The target is a bacterial ferritin-like domain-containing protein.

Target sequence: MANRYILQLTQLASAYRAAEARVVGAFFAVPRQKKEHLRWLKAQGFKEYSAIKPILDALTQLYPSIDNGIDRHEYTELTDKLADETKHARLVMDLVQEISGKKITPRDLTWLPQDRKLAKVRAAYSKSYAGLLHGSEKVTSREIRRKDETLERAAITLTEGGGGALYQVCSRLKKRGMDAKIAGVFEEILRDEMEHKDSGARLLASLIEDDTSFRRAAQIVCEISGQRLRMRNEQFGFPLSEAEMKSLDKRARQSVTGL

Starting binder: NKKILELLRFLKDQAFNGGDPSLALDVSLQSIEAIFFDVEDDDAKKAAKKLIDLAKEFVVTDSKDEKKAKKLLKEVKEAFDELEKLLQ

Structure prediction before any mutation:
Amino acid sequence: MANRYILQLTQLASAYRAAEARVVGAFFAVPRQKKEHLRWLKAQGFKEYSAIKPILDALTQLYPSIDNGIDRHEYTELTDKLADETKHARLVMDLVQEISGKKITPRDLTWLPQDRKLAKVRAAYSKSYAGLLHGSEKVTSREIRRKDETLERAAITLTEGGGGALYQVCSRLKKRGMDAKIAGVFEEILRDEMEHKDSGARLLASLIEDDTSFRRAAQIVCEISGQRLRMRNEQFGFPLSEAEMKSLDKRARQSVTGL
Amino acid sequence: NKKILELLRFLKDQAFNGGDPSLALDVSLQSIEAIFFDVEDDDAKKAAKKLIDLAKEFVVTDSKDEKKAKKLLKEVKEAFDELEKLLQ
């Protein structure tokens, strides 16, 4: 029973990742100007950079509780995540600097409207998750308090895992000119993501017991992934029309019956 | 084990007949990890880990080295087949 639900949730997540790949692919399907690349890269730099502070805050908050509230191995995993996010922010910012020919600081990064809306959608489902990623709440990892809270966190993680379609599409760009520089950066980021990939599906396998739990997890995946899809379209300068975006969202939802 | 075998066969089909092995395998890794996390059969658990490790290497290699990526994809398929056989 639980295995069928996990298969369906995984199919849903896969359909949305394919939809995101379609958006990113449409941007790269035609020649792009330097300023078009700088725009999406400054937005990507913000996403990587803005992940740093919440992890720092969590590490600071949890430090007094090592082996007395948080396992030392779990604390170490947070430091590895911090190292990854600082590295990824540096790589993207250095790429922006190289392409623009100008010195880049975090003030040059851009938090776009659809990404701000994505942060709000995530916050509605998990206070703990929002605090980890967006700096508004402290993170506690000492114990799972409620089945429902764990279910919501796992569903959110499933939508965020693996760097998504952006890293994969960018890493596969042809090795010429600016595309070669982009591909090099995102190949490195993709490698790091695959080495440290966490699985929301694993957590969900133990928690989905019935159709009600499944529908709740599926709703979270759809709402977050749908907003991520719109965030990607904005990030890349709206390569797809509103009609195309609605069609992609509808097709992804239709990959799982009963939604 | 019948339902696990059916899920594995579905995931294999998605990876090799779904049009984009790299995207399909990324998602399949999550499902395989979830399914085999608590499996008691040590051989199946080891085979699943091998499949996961090979698929991860394929995903990061696919864009860089066509010959190596082709070899890795073949090894991923063989790892699926091995795991499938252990579940029969």
């Amino acid at each position: 029973m639980a295995n069928r639900y996990i298969l369906q949730l995984t199919q849903l997540a896969s359909a949305y990742r394919a939809a995101e790949a379609r958006v990113v692919g449409a941007f790269f399907a035609v020649p792009r100007q330097k300023k078009e690349h700088l725009r999406w890269l400054k937005a990507q730099g913000f996403k990587e950079y803005s992940a740093i502070k919440p992890i720092l805050d969590a590490l600071t908050q949890l430090y007094p509780s090592i082996d007395n509230g948080i396992d030392r191995h779990e604390y170490t995993e947070l430091t590895d995540k911090l190292a990854d996010e600082t590295k990824h922010a540096r790589l993207v910012m250095d790429l922006v600097q190289e392409i623009s020919g100008k010195k880049i600081t975090p003030r040059d990064l851009t938090w776009l409207p659809q990404d701000r809306k994505l942060a709000k959608v995530r916050a509605a489902y998990s206070k703990s998750y929002a605090g980890l990623l967006h700096g508004s709440e402290k993170v506690t990892s000492r114990e799972i308090r409620r089945k429902d809270e764990t279910l919501e966190r796992a569903a959110i993680t499933l939508t965020e895992g693996g760097g998504g379609a952006l890293y994969q599409v960018c890493s596969r760009l042809k090795k010429r000119g600016m595309d070669a520089k982009i591909a090099g950066v995102f190949e490195e980021i993709l490698r790091d993501e695959m080495e440290h990939k966490d699985s929301g599906a694993r957590l969900l396998a133990s928690l989905i017991e019935d159709d009600t739990s499944f529908r709740r997890a599926a709703q979270i995946v759809c709402e977050i992934s749908g907003q991520r899809l719109r965030m990607r379209n904005e990030q890349f300068g709206f390569p797809l029309s509103e009609a195309e975006m609605k069609s992609l969202d509808k097709r992804a939802r239709q990959s799982v019956t009963g939604l | 084990n019948k339902k696990i075998l059916e899920l594995l066969r579905f995931l294999k089909d998605q990876a090799f007949n779904g049009g984009d092995p790299s995207l399909a395998l990324d998602v399949s890794l999550q499902s395989i990890e979830a399914i085999f996390f608590d499996v008691e059969d040590d051989d199946a658990k080891k085979a699943a880990k091998k499949l996961i490790d090979l698929a991860k290497e394929f995903v990061v290699t696919d864009s860089k080295d066509e010959k190596k990526a082709k070899k890795l994809l073949k090894e991923v398929k063989e790892a699926f087949d091995e795991l499938e056989k252990l579940l029969q």

All structures and binding outcomes described here were predicted by a model, and none was measured experimentally.

## Trial 1: S22Y and S63D

The starting binder served as the first reference. Its Ser22, in helix 2, grazed target Gln168 and Arg172, and its loop residue Ser63 just reached Arg172. Together, S22Y and S63D were predicted to weaken binding, and both were dropped. The model could not place the variant reliably, so no contacts explained the loss, and neither mutation could be blamed alone.

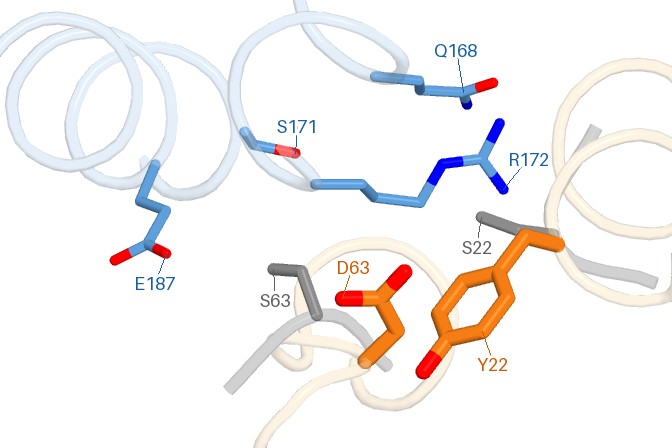
S22Y and S63D laid onto the reference pose near target Gln168 and Arg172, with old side chains gray, new ones orange and target residues blue. These views use one predicted model apiece and draw its polar contacts as dashes; only those that persist from model to model count as bonds in the text.

## Trial 2: D26F

Binder Asp26, in helix 2, formed a salt bridge with target Arg17. D26F exchanged its carboxylate for an aromatic ring. Predicted binding was far stronger, and the variant became the reference.

Phe26 lay against target Arg17, Gly164, Ala165, Gln168, Leu190 and Met194. Glycine and alanine leave room on a helix surface, and the ring probably filled this space, burying enough nonpolar surface to outweigh the lost charge pair. Elsewhere, binder Val60 gained a backbone hydrogen bond to target Arg191, while binder Asp20 lost its salt bridge to target Arg172.

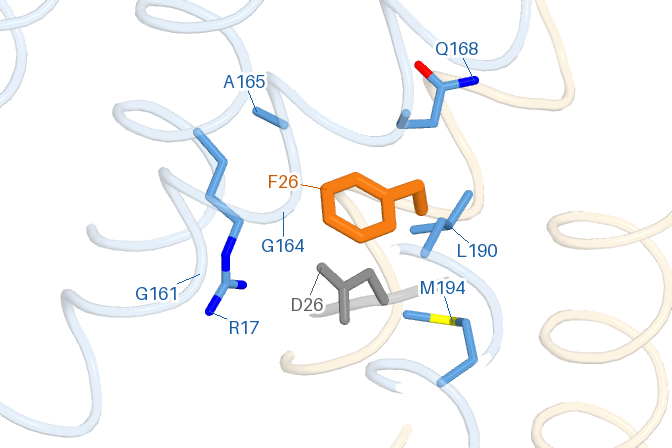
D26F among target Arg17, Gly164, Ala165, Gln168, Leu190 and Met194.

## Trial 3: E40F

E40F replaced binder Glu40, a loop residue with no lasting target contact. By the model, the variant was far less likely to bind, and it was discarded. No dependable complex emerged to show why. Exchanging a presumably exposed charge for a hydrophobic ring may have disfavored the loop's conformation.

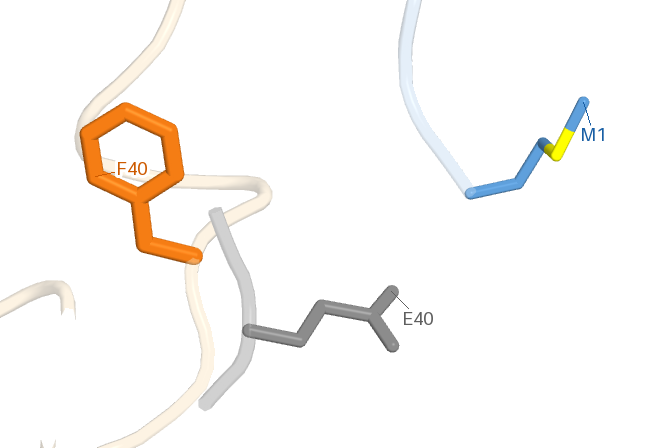
E40F laid onto the reference pose, with target Met1.

## Trial 4: L23K and F26Q

In helix 2, binder Leu23 rested against target Ala21 and Gln168, while Phe26 occupied the patch between target Arg17 and Met194. Combining L23K with F26Q was predicted to weaken binding greatly, so the reference stood. The binder's placement became uncertain. Both mutations put polar groups where nonpolar side chains had packed, a plausible cause, although their effects could not be separated.

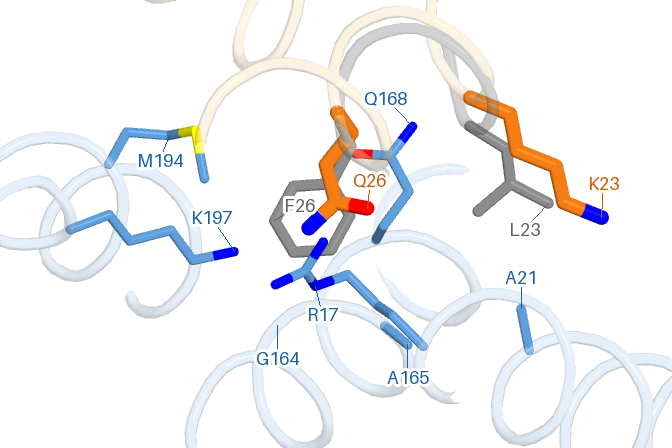
L23K and F26Q with target Arg17, Ala21, Gln168 and Met194.

## Trial 5: F26R

F26R changed only the binder ring that covered target Gly164, Ala165 and their neighbors. Predicted binding fell sharply, and Phe26 was retained. The model found no convincing arrangement for the complex. Arginine is large, but it probably could not reproduce the ring's packing, and it would bring a positive charge close to target Arg17.

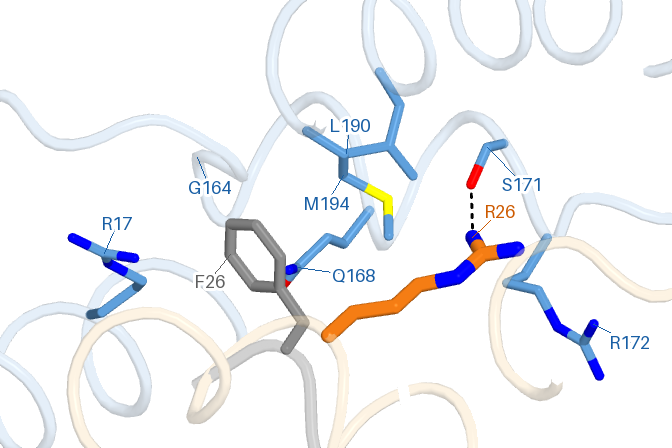
F26R with target Arg17, Gln168, Arg172 and Met194.

## Trial 6: K56T

Binder Lys56, in helix 3, made only glancing contact with target Met194. K56T left predicted binding essentially unchanged and was not carried forward. Thr56 did settle against Met194, but this added contact apparently contributed little.

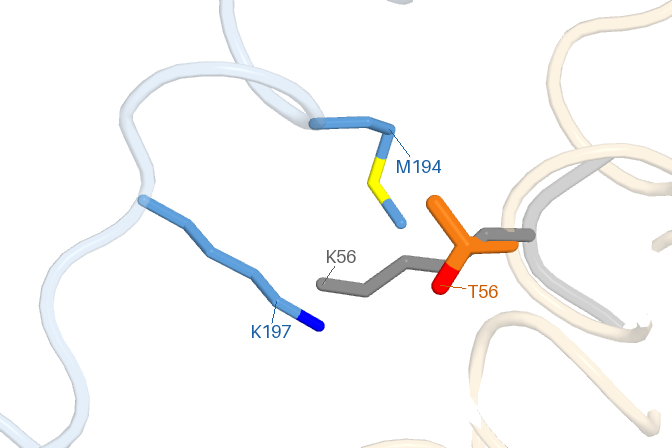
K56T beside target Met194 and Lys197.

## Trial 7: F26S and K56L

F26S shortened the binder side chain lying between target Arg17 and Met194, and K56L replaced the lysine that brushed Met194. The model rated this variant much less likely to bind, and neither mutation was kept. It yielded no trustworthy contacts. Loss of the ring was the likelier cause, given the result of F26R and the tolerance of K56T, but leucine at position 56 was not tested alone.

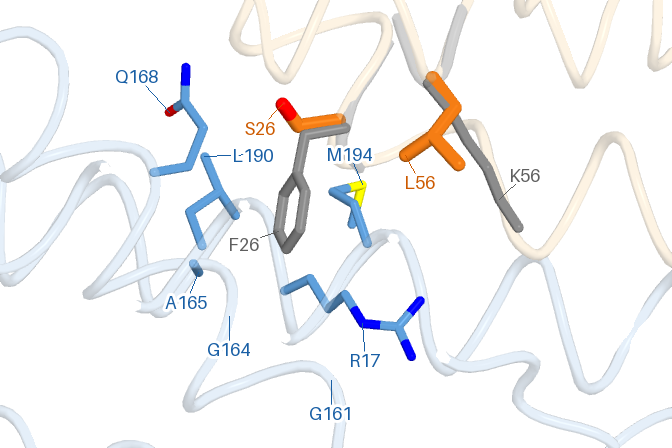
F26S and K56L laid onto the reference pose, with target Arg17, Gln168, Leu190 and Met194.

## Trial 8: L23W

L23W enlarged binder Leu23, which touched target Ala21 and Gln168. Predicted binding was far weaker, so leucine stayed.

Trp23 kept those neighbors and also reached target Arg17, Ala18 and Ala165. However, binder Val27 lost contact with target Ala18, and binder Asp62 lost its salt bridge to target Lys175. The bulky indole may have crowded the site beside Phe26 and shifted the binder. A side chain can touch more of the target while the interface as a whole fits less well.

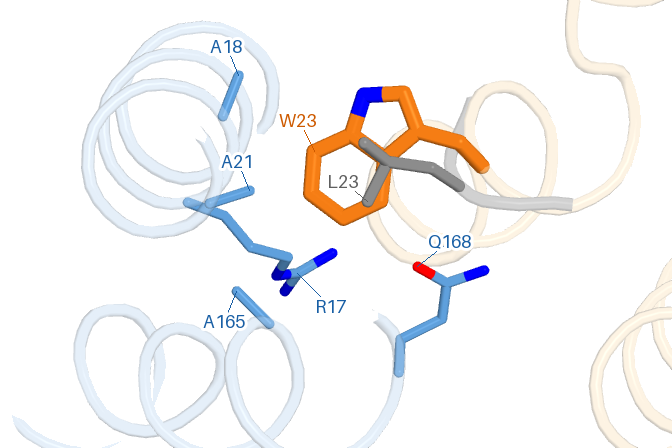
L23W among target Arg17, Ala18, Ala21, Ala165 and Gln168.

## Trial 9: D38V

Near the end of helix 2, binder Asp38 touched target Ala2 and hydrogen-bonded to the backbone of target Asn3. D38V was predicted to strengthen binding, and it joined D26F in the reference.

Val38 packed against Asn3. Binder Phe37 also gained contact with target Ala201, and the positive charges of binder Lys64 and target Lys175 were no longer close. A small nonpolar side chain may suit this end of the interface because it costs less to remove from water than a carboxylate does.

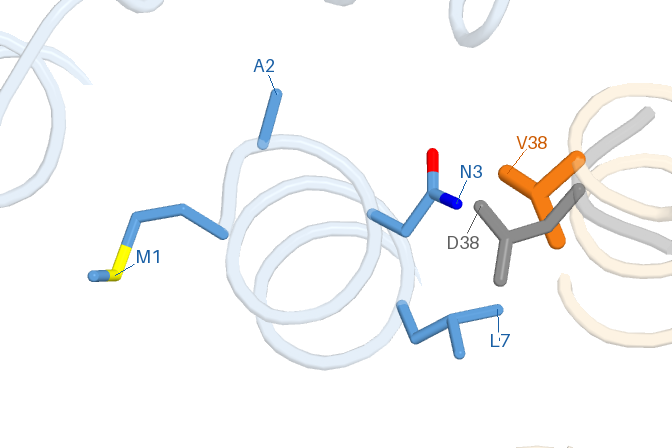
D38V near target Met1, Ala2, Asn3 and Leu7.

## Trial 10: D62S

Binder loop residue Asp62 formed a salt bridge with target Lys175 but also sat near the negative charge of target Glu187. With D62S, the design was about as likely to bind, by the model, and the reference was unchanged.

Ser62 only skimmed target Arg172. Binder Asp20 regained its salt bridge to Arg172 and binder Ser63 engaged target Ser171 and Lys175, while binder Val60 and Thr61 lost backbone hydrogen bonds to the target. The gains and losses, including removal of both an attraction and a repulsion, probably canceled.

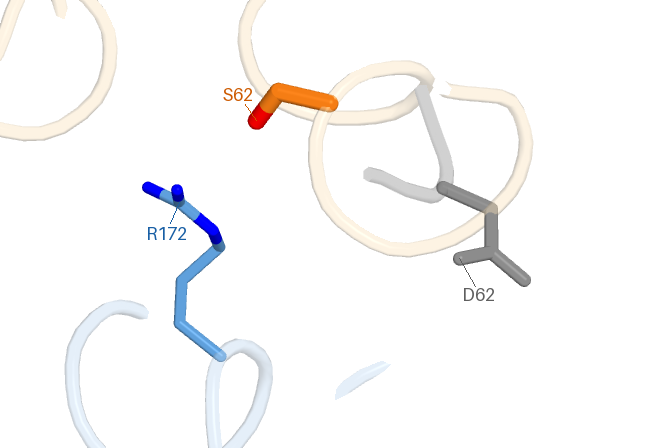
D62S near target Arg172, with the reference binder laid onto the new pose.

## Trial 11: F37I

Binder Phe37, in helix 2, leaned on target Ala201, Arg202 and Ala205. F37I made no appreciable difference to predicted binding, and the reference remained as it was. Ile37 reached Ala201 and Arg202 but not Ala205, suggesting that a smaller hydrophobic side chain supplied the packing that mattered.

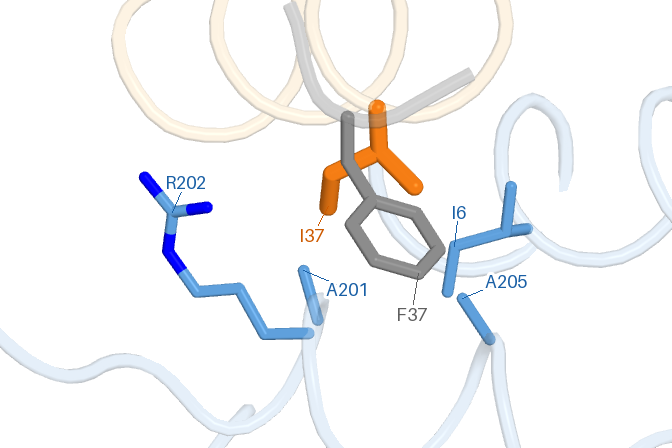
F37I with target Ile6, Ala201, Arg202 and Ala205.

## Trial 12: V27N

Binder Val27, in helix 2, nestled against target Ser14, Arg17 and Ala18 and made a backbone hydrogen bond to Ser14. V27N weakened predicted binding and was set aside.

Asn27 kept the hydrogen bond but lost the packing against Ser14, and binder Phe26 lost its backbone hydrogen bond to Arg17. A polar amide probably suited this close-packed spot less well than valine's branched hydrocarbon.

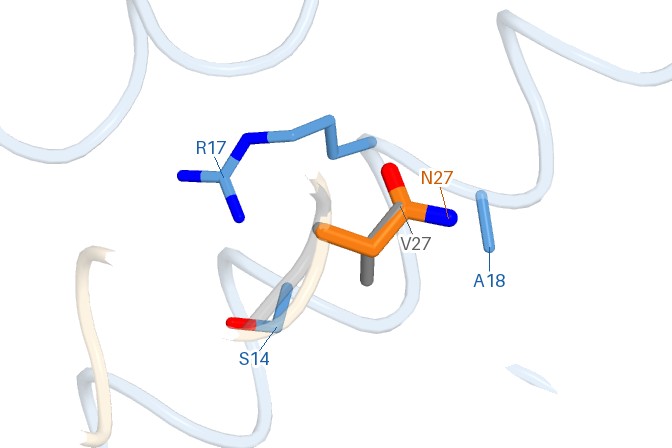
V27N beside target Ser14, Arg17 and Ala18.

## Trial 13: F36E and F37I

Binder Phe36, in helix 2, had no consistent target contact, whereas its neighbor Phe37 touched target Ala201, Arg202 and Ala205. F36E and F37I together made the design more likely to bind, by the model, and both entered the reference.

Glu36 formed a salt bridge with Arg202, Ile37 lay against Ala201 and Arg202, and binder Ala34 gained contact with target Ile6 and Leu7. Because F37I alone had been neutral on the same reference, the gain probably came from F36E and its new charge pair, though it might also have depended on having Ile37 alongside.

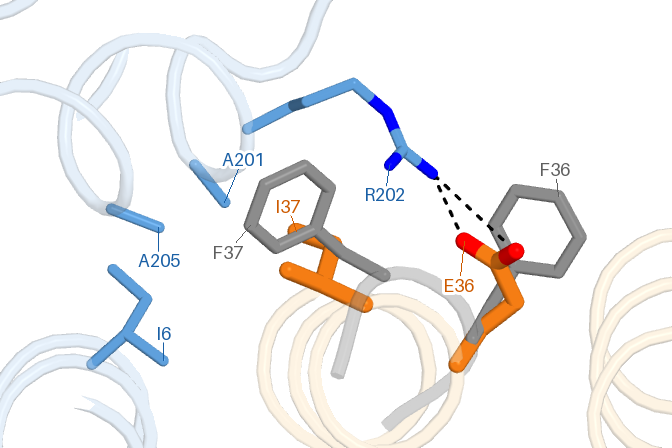
F36E and F37I with target Ile6, Ala201, Arg202 and Ala205.

## Trial 14: F26Y

F26Y added a hydroxyl to the binder ring seated among target Arg17, Gly164, Ala165, Gln168, Leu190 and Met194. Predicted binding stayed about level, and the reference kept phenylalanine.

Tyr26 preserved that packing except at Gly164 and hydrogen-bonded to the backbone of target Gly162. Nearby, binder Gln30 exchanged packing against Arg17 for a hydrogen bond, while binder Val60 lost its backbone hydrogen bond to target Arg191. The shared aromatic ring appeared to matter most, with the hydroxyl bringing no net benefit.

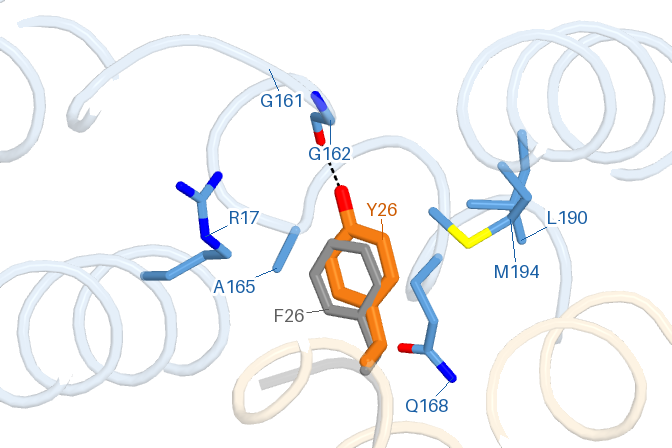
F26Y among target Arg17, Gly162, Ala165, Gln168, Leu190 and Met194.

## Trial 15: K64D

Binder loop residue Lys64 lay against target Lys175, and K64D reversed its charge. The mutation was predicted neither to strengthen nor to weaken binding appreciably, and it was not adopted. Asp64 scarcely reached Lys175, perhaps because its side chain was too short to form a salt bridge from this position.

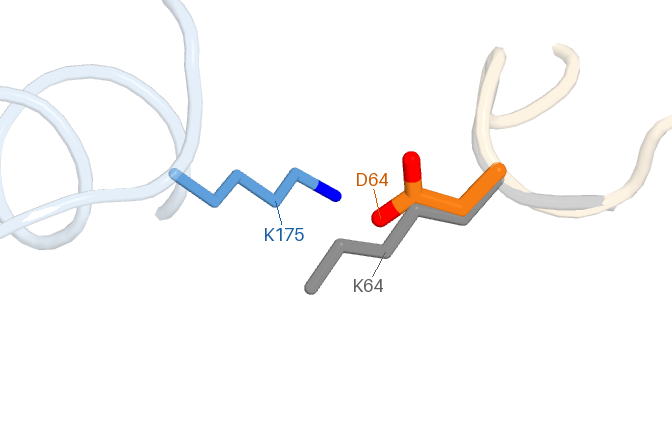
K64D beside target Lys175.

## What the predictions favor

The best design carried D26F, F36E, F37I and D38V, and its predicted binding was far stronger than that of the starting binder.

Final binder: NKKILELLRFLKDQAFNGGDPSLALFVSLQSIEAIEIVVEDDDAKKAAKKLIDLAKEFVVTDSKDEKKAKKLLKEVKEAFDELEKLLQ

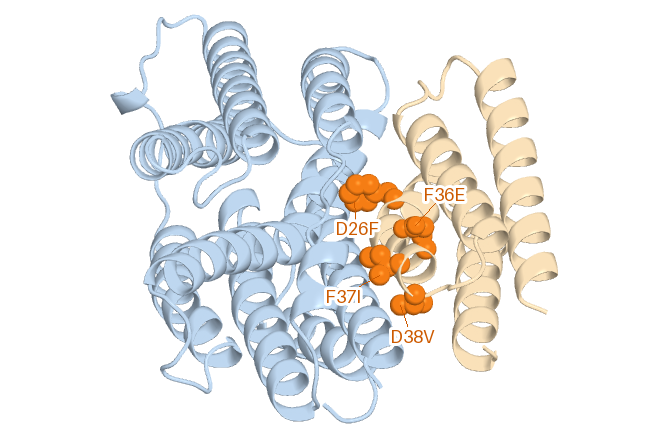
The whole final complex, with the target pale blue, the binder pale orange and side chains that differ from the start as orange spheres.

Binder helix 2 carried most of the modelled interface, supported by Val60 of helix 3 against target Leu190, Arg191 and Met194. Above all, the predictions favor an aromatic ring, phenylalanine or tyrosine, at binder position 26, between target Arg17 and Met194. Beside it they favor moderately sized nonpolar side chains, leucine at 23 and valine at 27. Farther along the helix, they favor glutamate at 36 to pair with target Arg202, a hydrophobic residue such as isoleucine at 37, and valine over aspartate at 38. Binder positions 56, 62 and 64 each tolerated the single mutation tried.

The predictions argue against aspartate or arginine at binder position 26, and probably glutamine or serine, which were tried only alongside other mutations. They also disfavor tryptophan at 23, asparagine at 27, phenylalanine at loop position 40, and the combination of S22Y with S63D.